# Designing a minibinder against a Deinococcus phosphatase-domain protein

The target is the tyrosine specific protein phosphatases domain-containing protein from Deinococcus.

Target sequence: MPSDNPILAPHVPDTRIHMTFAPGKKGKGTWSGTVHNRDLQTDLMRLRDTYGTTHLITLVEDFELADLQIPHLRKETLSLGMEHLHFPITDLSVPDDLDAFEGFVEELKTTYQSGATFTIHCVGGLGRTGLLAAILLQELHGYSPEDSVVAVRAARNGTIQTKEQEQFVLGWRK

Starting minibinder, our first reference: QELDPSKMSDEQKTLLEWKVRVETLKAFLKAVEANGSEPYKGDKDFQKKLKKAEKVKDSKPKFPDSDLHQ

Every structure here, and every verdict on binding, is computed rather than measured.

## 1. Mutant H69Y

Problem: What's the predicted binding outcome of H69Y?

Solution: An improvement, and the mutant becomes the reference. Neither histidine nor tyrosine at this binder loop position stays in contact with the target, so the contacts do not explain the gain.

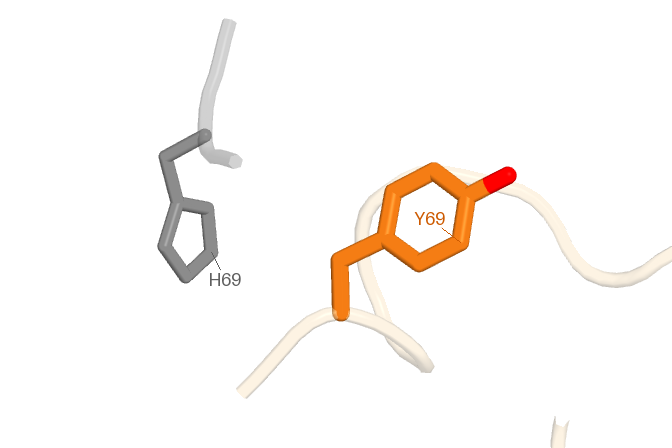
H69Y, with the old binder laid onto the new pose and no target residue near enough to draw; close-ups show old side chains in gray, new ones in orange and target residues in blue. These views use one predicted model apiece and draw its polar contacts as dashes; some don't hold up in repeat predictions, and the text doesn't count them.

## 2. Mutant P5I, K62H

Problem: How would you characterise the expected effect of P5I with K62H?

Solution: Improved predicted binding, so both loop edits are kept. Binder Ile5 rests against target Gly33 and Thr34, where proline had no lasting contact. Binder His62, like the lysine, only grazes target Asn157. The added packing may help, but neither edit is tested alone.

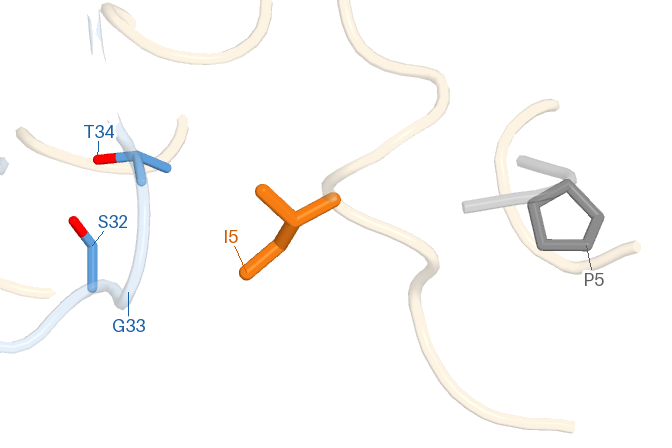
P5I beside target Ser32, Gly33 and Thr34, with the old binder laid onto the new pose.

## 3. Mutant E11N, W18T

Problem: In modelled binding, is E11N with W18T an improvement or a regression over the reference?

Solution: A large regression, and the mutant cannot be placed reliably on the target. In the reference's first helix, Glu11 forms a salt bridge with target Arg156, while Trp18 lies against target Leu92, Leu126 and Gln161. Losing the charge, the broad aromatic surface or both could be responsible.

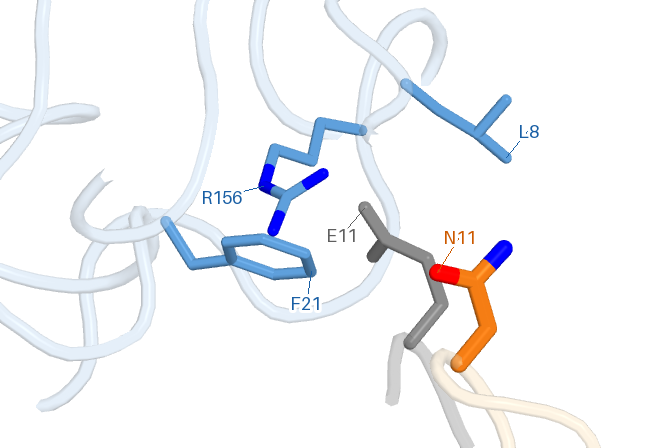
E11N near target Leu8, Phe21 and Arg156, with the mutant laid onto the earlier pose.

## 4. Mutant K13F, K55Q

Problem: What's the computed outcome of K13F with K55Q?

Solution: A large reduction in predicted binding. On the binder's first helix, Phe13 reaches target Pro2 and Trp31 but cannot donate lysine's hydrogen bond to the target's Val35 backbone. On its second helix, neutral Gln55 loses the salt bridge to target Glu164. Either loss may matter.

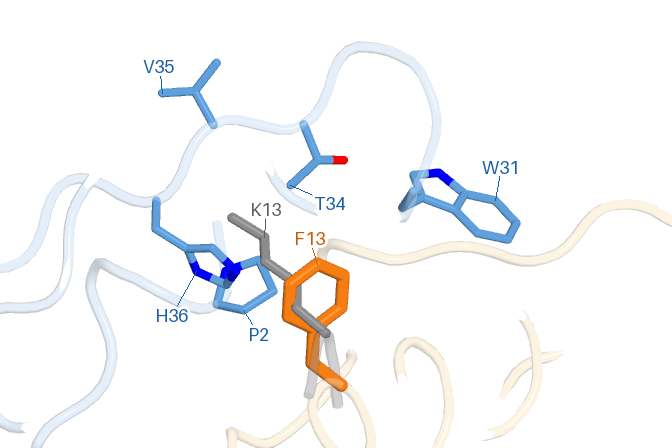
K13F among target Pro2, Trp31, Thr34, Val35 and His36.

## 5. Mutant S9T, K13L, T14E, H62D

Problem: How would you describe binding after S9T, K13L, T14E and H62D?

Solution: Severely impaired, by prediction. Binder Glu14 turns threonine's hydrogen bond with target Lys25 into a salt bridge, but binder Leu13 gives up lysine's contacts with target Thr34, Val35 and His36. The two loop positions had little contact to lose. Position 13 is a plausible cause, though it is not isolated here.

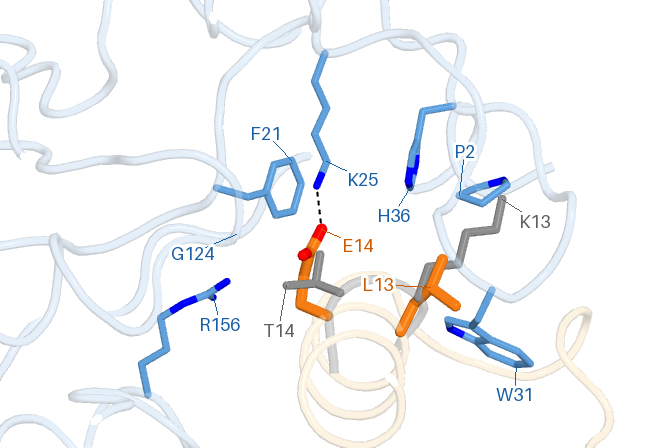
T14E and K13L, with target residues including Phe21, Lys25, His36 and Gly124.

## 6. Mutant P61L

Problem: Is P61L predicted to be an improvement or a regression?

Solution: A regression. Neither residue at this binder loop position holds onto the target. Elsewhere, binder Asp10 loses a hydrogen bond to target Asn5 and binder Glu17 changes partners, but these mixed shifts offer no clear explanation.

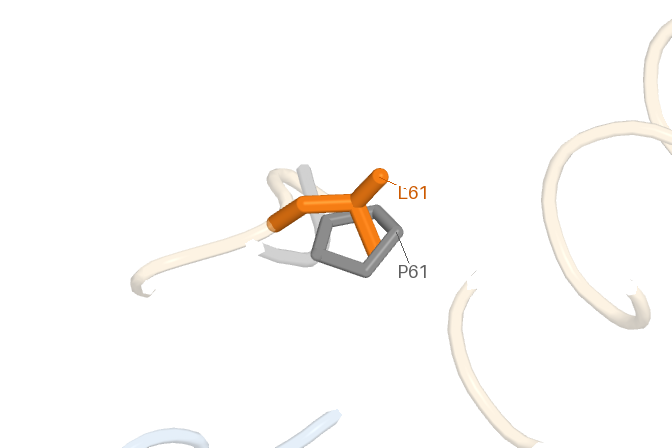
P61L, with no target residue near enough to draw.

## 7. Mutant E11N

Problem: What's the modelled binding outcome of E11N alone?

Solution: A large reduction. Binder Asn11 still touches target Phe21 but loses the packing on target Leu8 and the salt bridge to target Arg156. Glutamate's reach and charge both plausibly matter. This edit suffices for a large loss without W18T, though that does not show W18T to be harmless.

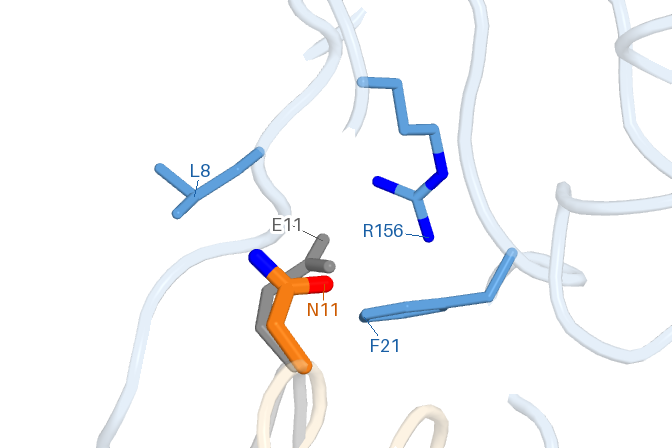
E11N beside target Leu8, Phe21 and Arg156.

## 8. Mutant D10Q, K13A

Problem: How would you characterise the effect of D10Q with K13A?

Solution: Greatly impaired predicted binding. Neutral Gln10, in the binder's first helix, keeps a hydrogen bond to target His36 but loses aspartate's links to target Asn5 and its salt bridge with target Arg38. Binder Ala13 touches only target Thr34. Two polar anchors go together, so their costs cannot be separated.

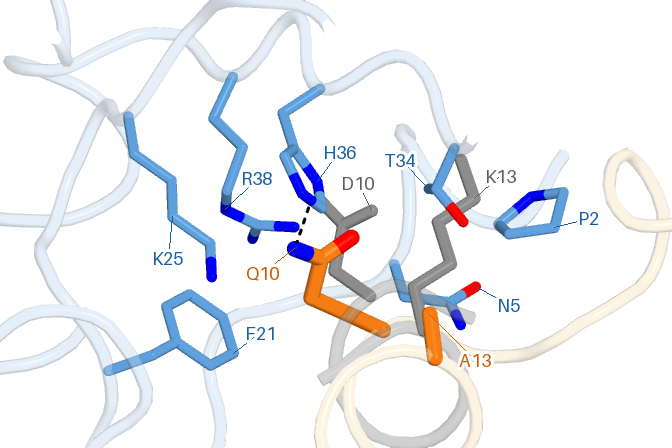
D10Q and K13A, with target residues including Asn5, Thr34, His36 and Arg38.

## 9. Mutant L16A, E17N, V20T, K55Y

Problem: In computed binding, do L16A, E17N, V20T and K55Y improve on the reference or fall behind?

Solution: They fall far behind. The binder adopts another pose, with no edited residue in steady contact. Previously, binder Glu17 hydrogen-bonded to target Thr34 and His36, binder Val20 lay against target Trp31 and Ser32, and binder Lys55 paired with target Glu164. No single edit can be blamed.

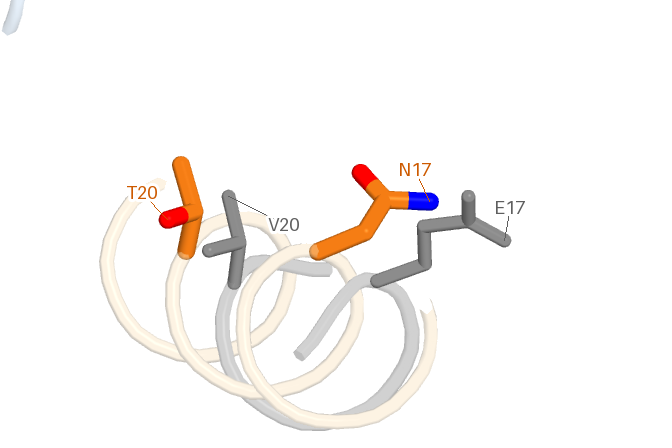
E17N and V20T, with the old binder laid onto the new pose and no target residue in range.

## 10. Mutant I5Q, E17D, L25F, K55R

Problem: What's the expected binding outcome of I5Q, E17D, L25F and K55R?

Solution: A large reduction, again with a changed pose. All four positions lose their contacts, including binder Leu25's packing against target Trp31. E17D and K55R preserve charge and L25F stays hydrophobic, but that similarity does not protect this combination, perhaps because length and shape also count.

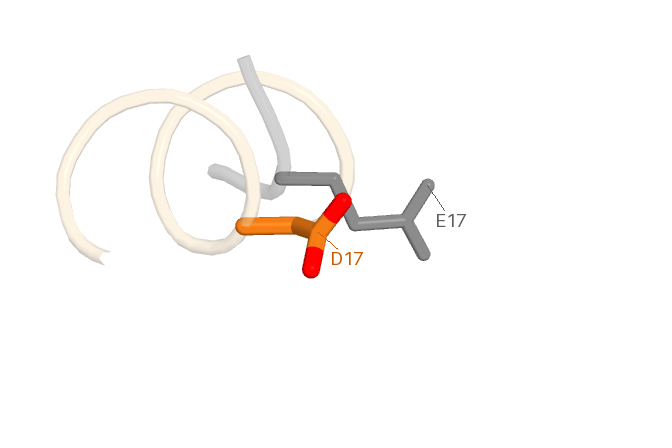
E17D, with the old binder laid onto the new pose and no target residue close enough to show.

## 11. Mutant K13Y

Problem: How would you describe the effect of K13Y?

Solution: Strongly impaired modelled binding. Binder Tyr13 touches target Pro2, Trp31 and His36 and hydrogen-bonds to target Thr34, yet loses the bond to the target's Val35 backbone. The pose shifts, and binder Asp10 lets go of target Asn5. Phenylalanine, leucine and alanine also lack the Val35 bond, suggesting that this site favors lysine's slender chain and terminal donor.

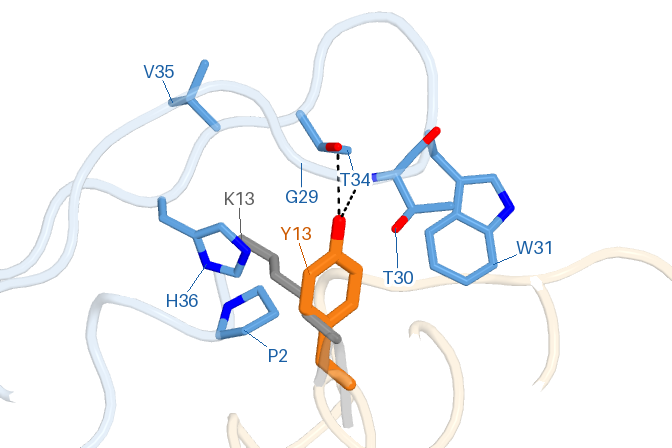
K13Y, with target residues including Pro2, Trp31, Thr34, Val35 and His36.

## 12. Mutant S9T, E11N, R21K, S59T

Problem: Are S9T, E11N, R21K and S59T together a predicted improvement or a regression?

Solution: A regression. The binder sits differently, losing the salt bridges from its Glu11 and Arg21 to target Arg156 and Asp91, and the bond from its Ser59 to the target's Gln161 backbone. E11N is the natural suspect, since it is harmful alone.

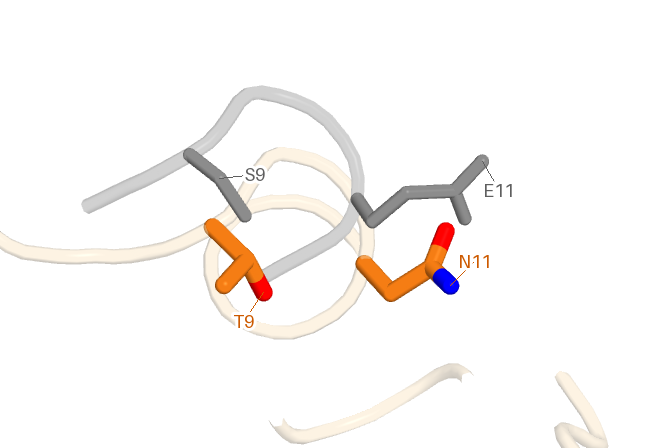
E11N and S9T, with the old binder laid onto the new pose and no target residue in range.

## 13. Mutant T14D, R21K, T24D, P61L

Problem: What's the computed binding outcome of T14D, R21K, T24D and P61L?

Solution: An improvement, and all four edits enter the reference. In the binder's first helix, Asp14 replaces a hydrogen bond to target Lys25 with a salt bridge and adds a hydrogen bond to target His36. Binder Asp24 keeps threonine's packing on target Trp31 and adds a hydrogen bond to it, while binder Lys21 preserves the bridge to target Asp91.

Binder Leu61, unfavorable alone, only brushes target Gly158. Binder Glu11 loses its bridge to target Arg156 and bonds to target Asn5. The new carboxylates plausibly drive the gain, but neither is isolated.

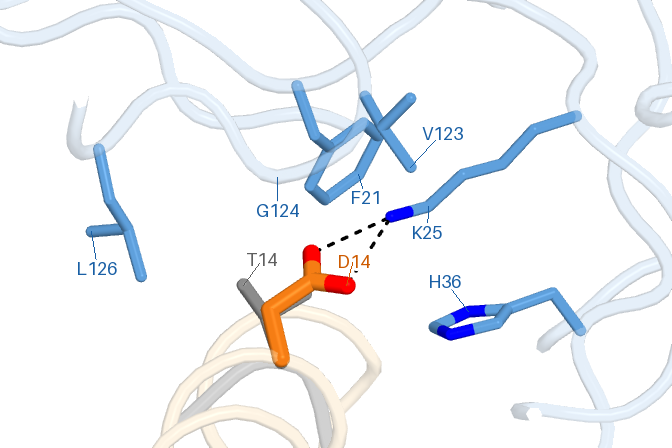
T14D, with target residues including Lys25, His36, Gly124 and Leu126.

## 14. Mutant E11N, K57S

Problem: How would you characterise E11N with K57S against this reference?

Solution: Impaired predicted binding. Binder Asn11 gains a hydrogen bond to target Arg156 but loses glutamate's bonds to target Asn5 and the Leu8 backbone. Binder position 57, in the second helix, has no lasting contact either way. This reference already lacks the Arg156 salt bridge, so glutamate's value may lie partly in reaching target Leu8.

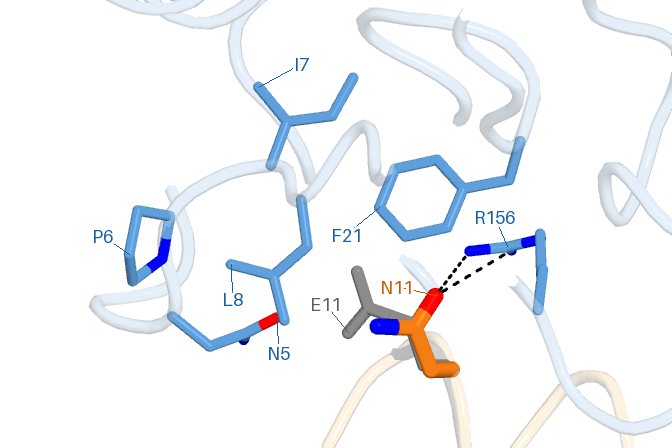
E11N, with target residues including Asn5, Leu8, Phe21 and Arg156.

## 15. Mutant I5L, E17K, W18S, K52F

Problem: In modelled binding, are I5L, E17K, W18S and K52F a step forward or back?

Solution: A large step back, with a different pose and all four positions disengaged. In the reference, binder Glu17 hydrogen-bonds to the backbone of target Thr30, Trp31 and Ser32, an acceptor role lysine's side chain cannot fill. Binder Trp18 and Lys52 both rest on target Leu92 there. Charge reversal and lost packing could each contribute.

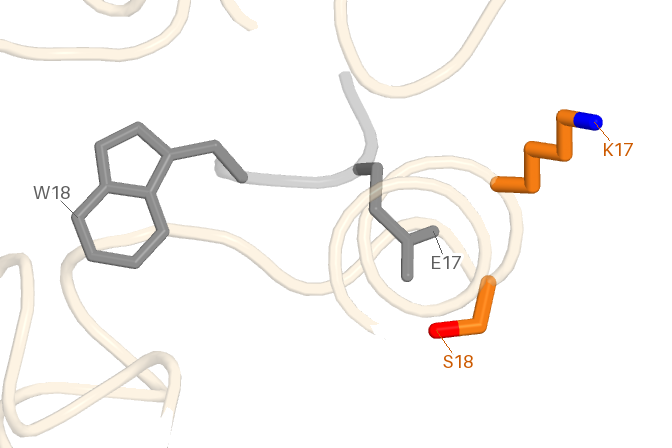
E17K and W18S, with the old binder laid onto the new pose and no target residue near enough to draw.

## 16. Mutant D14N, E17M

Problem: What's the predicted binding outcome of D14N with E17M?

Solution: A large reduction. Binder Asn14 hydrogen-bonds to target Lys25 and the Gly124 backbone, but the salt bridge is gone. Binder Met17 touches target Val35 in place of glutamate's bonds to the target loop from Thr30 to Ser32. One or both carboxylates probably matter.

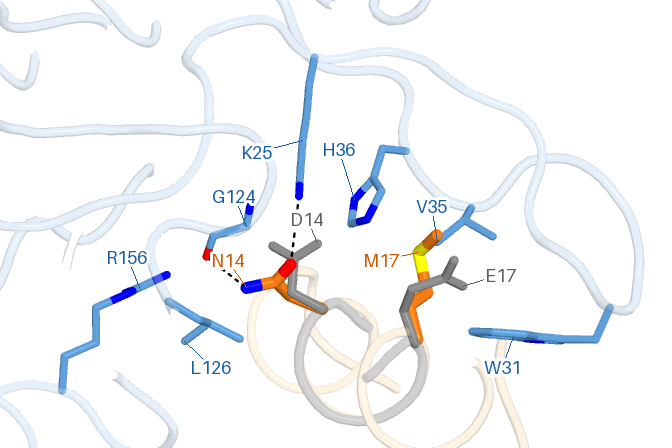
D14N and E17M, with target residues including Lys25, Trp31, Val35 and Gly124.

## 17. Mutant D14Q, K55V

Problem: How would you describe binding after D14Q with K55V?

Solution: It is predicted to be far weaker. Binder Gln14 holds target Lys25 by a hydrogen bond only and loses target His36, while binder Val55 cannot pair with target Glu164. A new bridge from binder Lys52 to target Asp91 apparently does not make up for these losses.

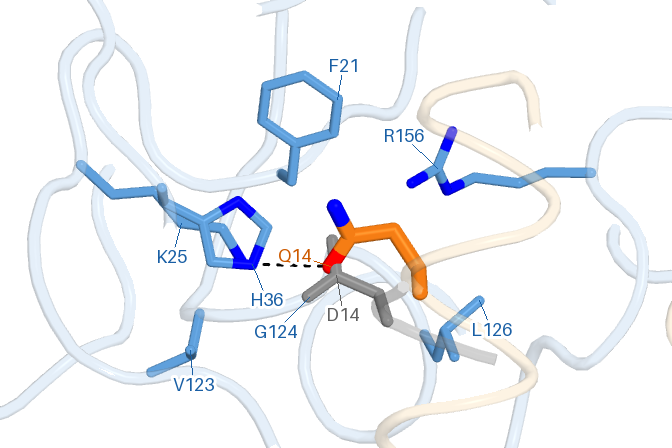
D14Q, with target residues including Phe21, Lys25, His36 and Gly124.

## 18. Mutant S9T

Problem: In expected binding, is S9T an improvement or a regression?

Solution: Neither; it performs on par, and the reference keeps Ser9. Both small hydroxyl residues at this binder loop position lie against target Asn5. Binder Asp14 loses its hydrogen bond to target His36 at no evident cost.

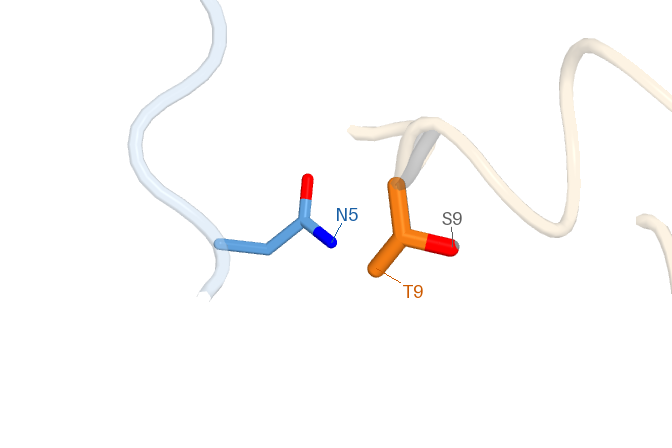
S9T beside target Asn5.

## What this target wants from a binder

The best design is mutant 13: QELDISKMSDEQKDLLEWKVKVEDLKAFLKAVEANGSEPYKGDKDFQKKLKKAEKVKDSKLHFPDSDLYQ

It carries P5I, T14D, R21K, T24D, P61L, K62H and H69Y. Its interface is confidently modelled, and it is predicted to bind far better than the starting design.

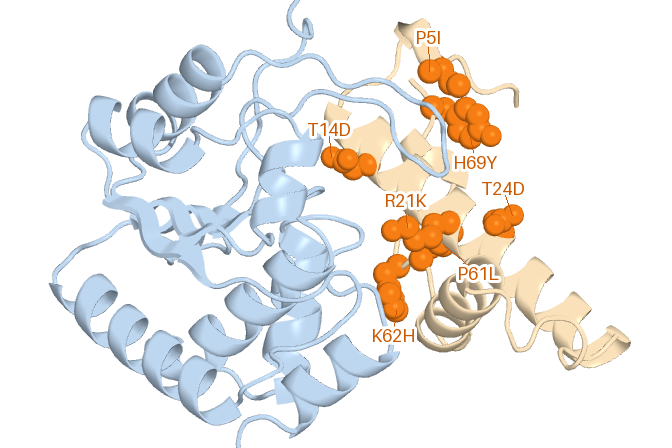
The final complex, with the target in pale blue, the binder in pale orange and side chains that differ from the start as orange spheres.

The predictions favor a first helix that meets the target's loops with closely matched polar groups. Single edits give the firmest evidence: binder position 11 prefers glutamate, which reaches target Leu8, and position 13 prefers lysine, which bonds to the target's Val35 backbone.

Combined edits suggest keeping acids at binder positions 10, 14 and 17, facing target Arg38, Lys25 and the Thr30 to Ser32 loop respectively. The favored design also places a large aromatic at 18 against target Leu92, an acceptor at 24 beside target Trp31, and positive side chains at 21 and 55 opposite target Asp91 and Glu164. Binder position 9 accepts serine or threonine.

The predictions disfavor asparagine at 11, aromatic or nonpolar replacements at 13, and combinations that neutralise the acids at 10 or 14, alter Glu17, shrink Trp18 or replace Lys55. At position 13 especially, extra packing appears to be a poor trade for a well-placed hydrogen bond.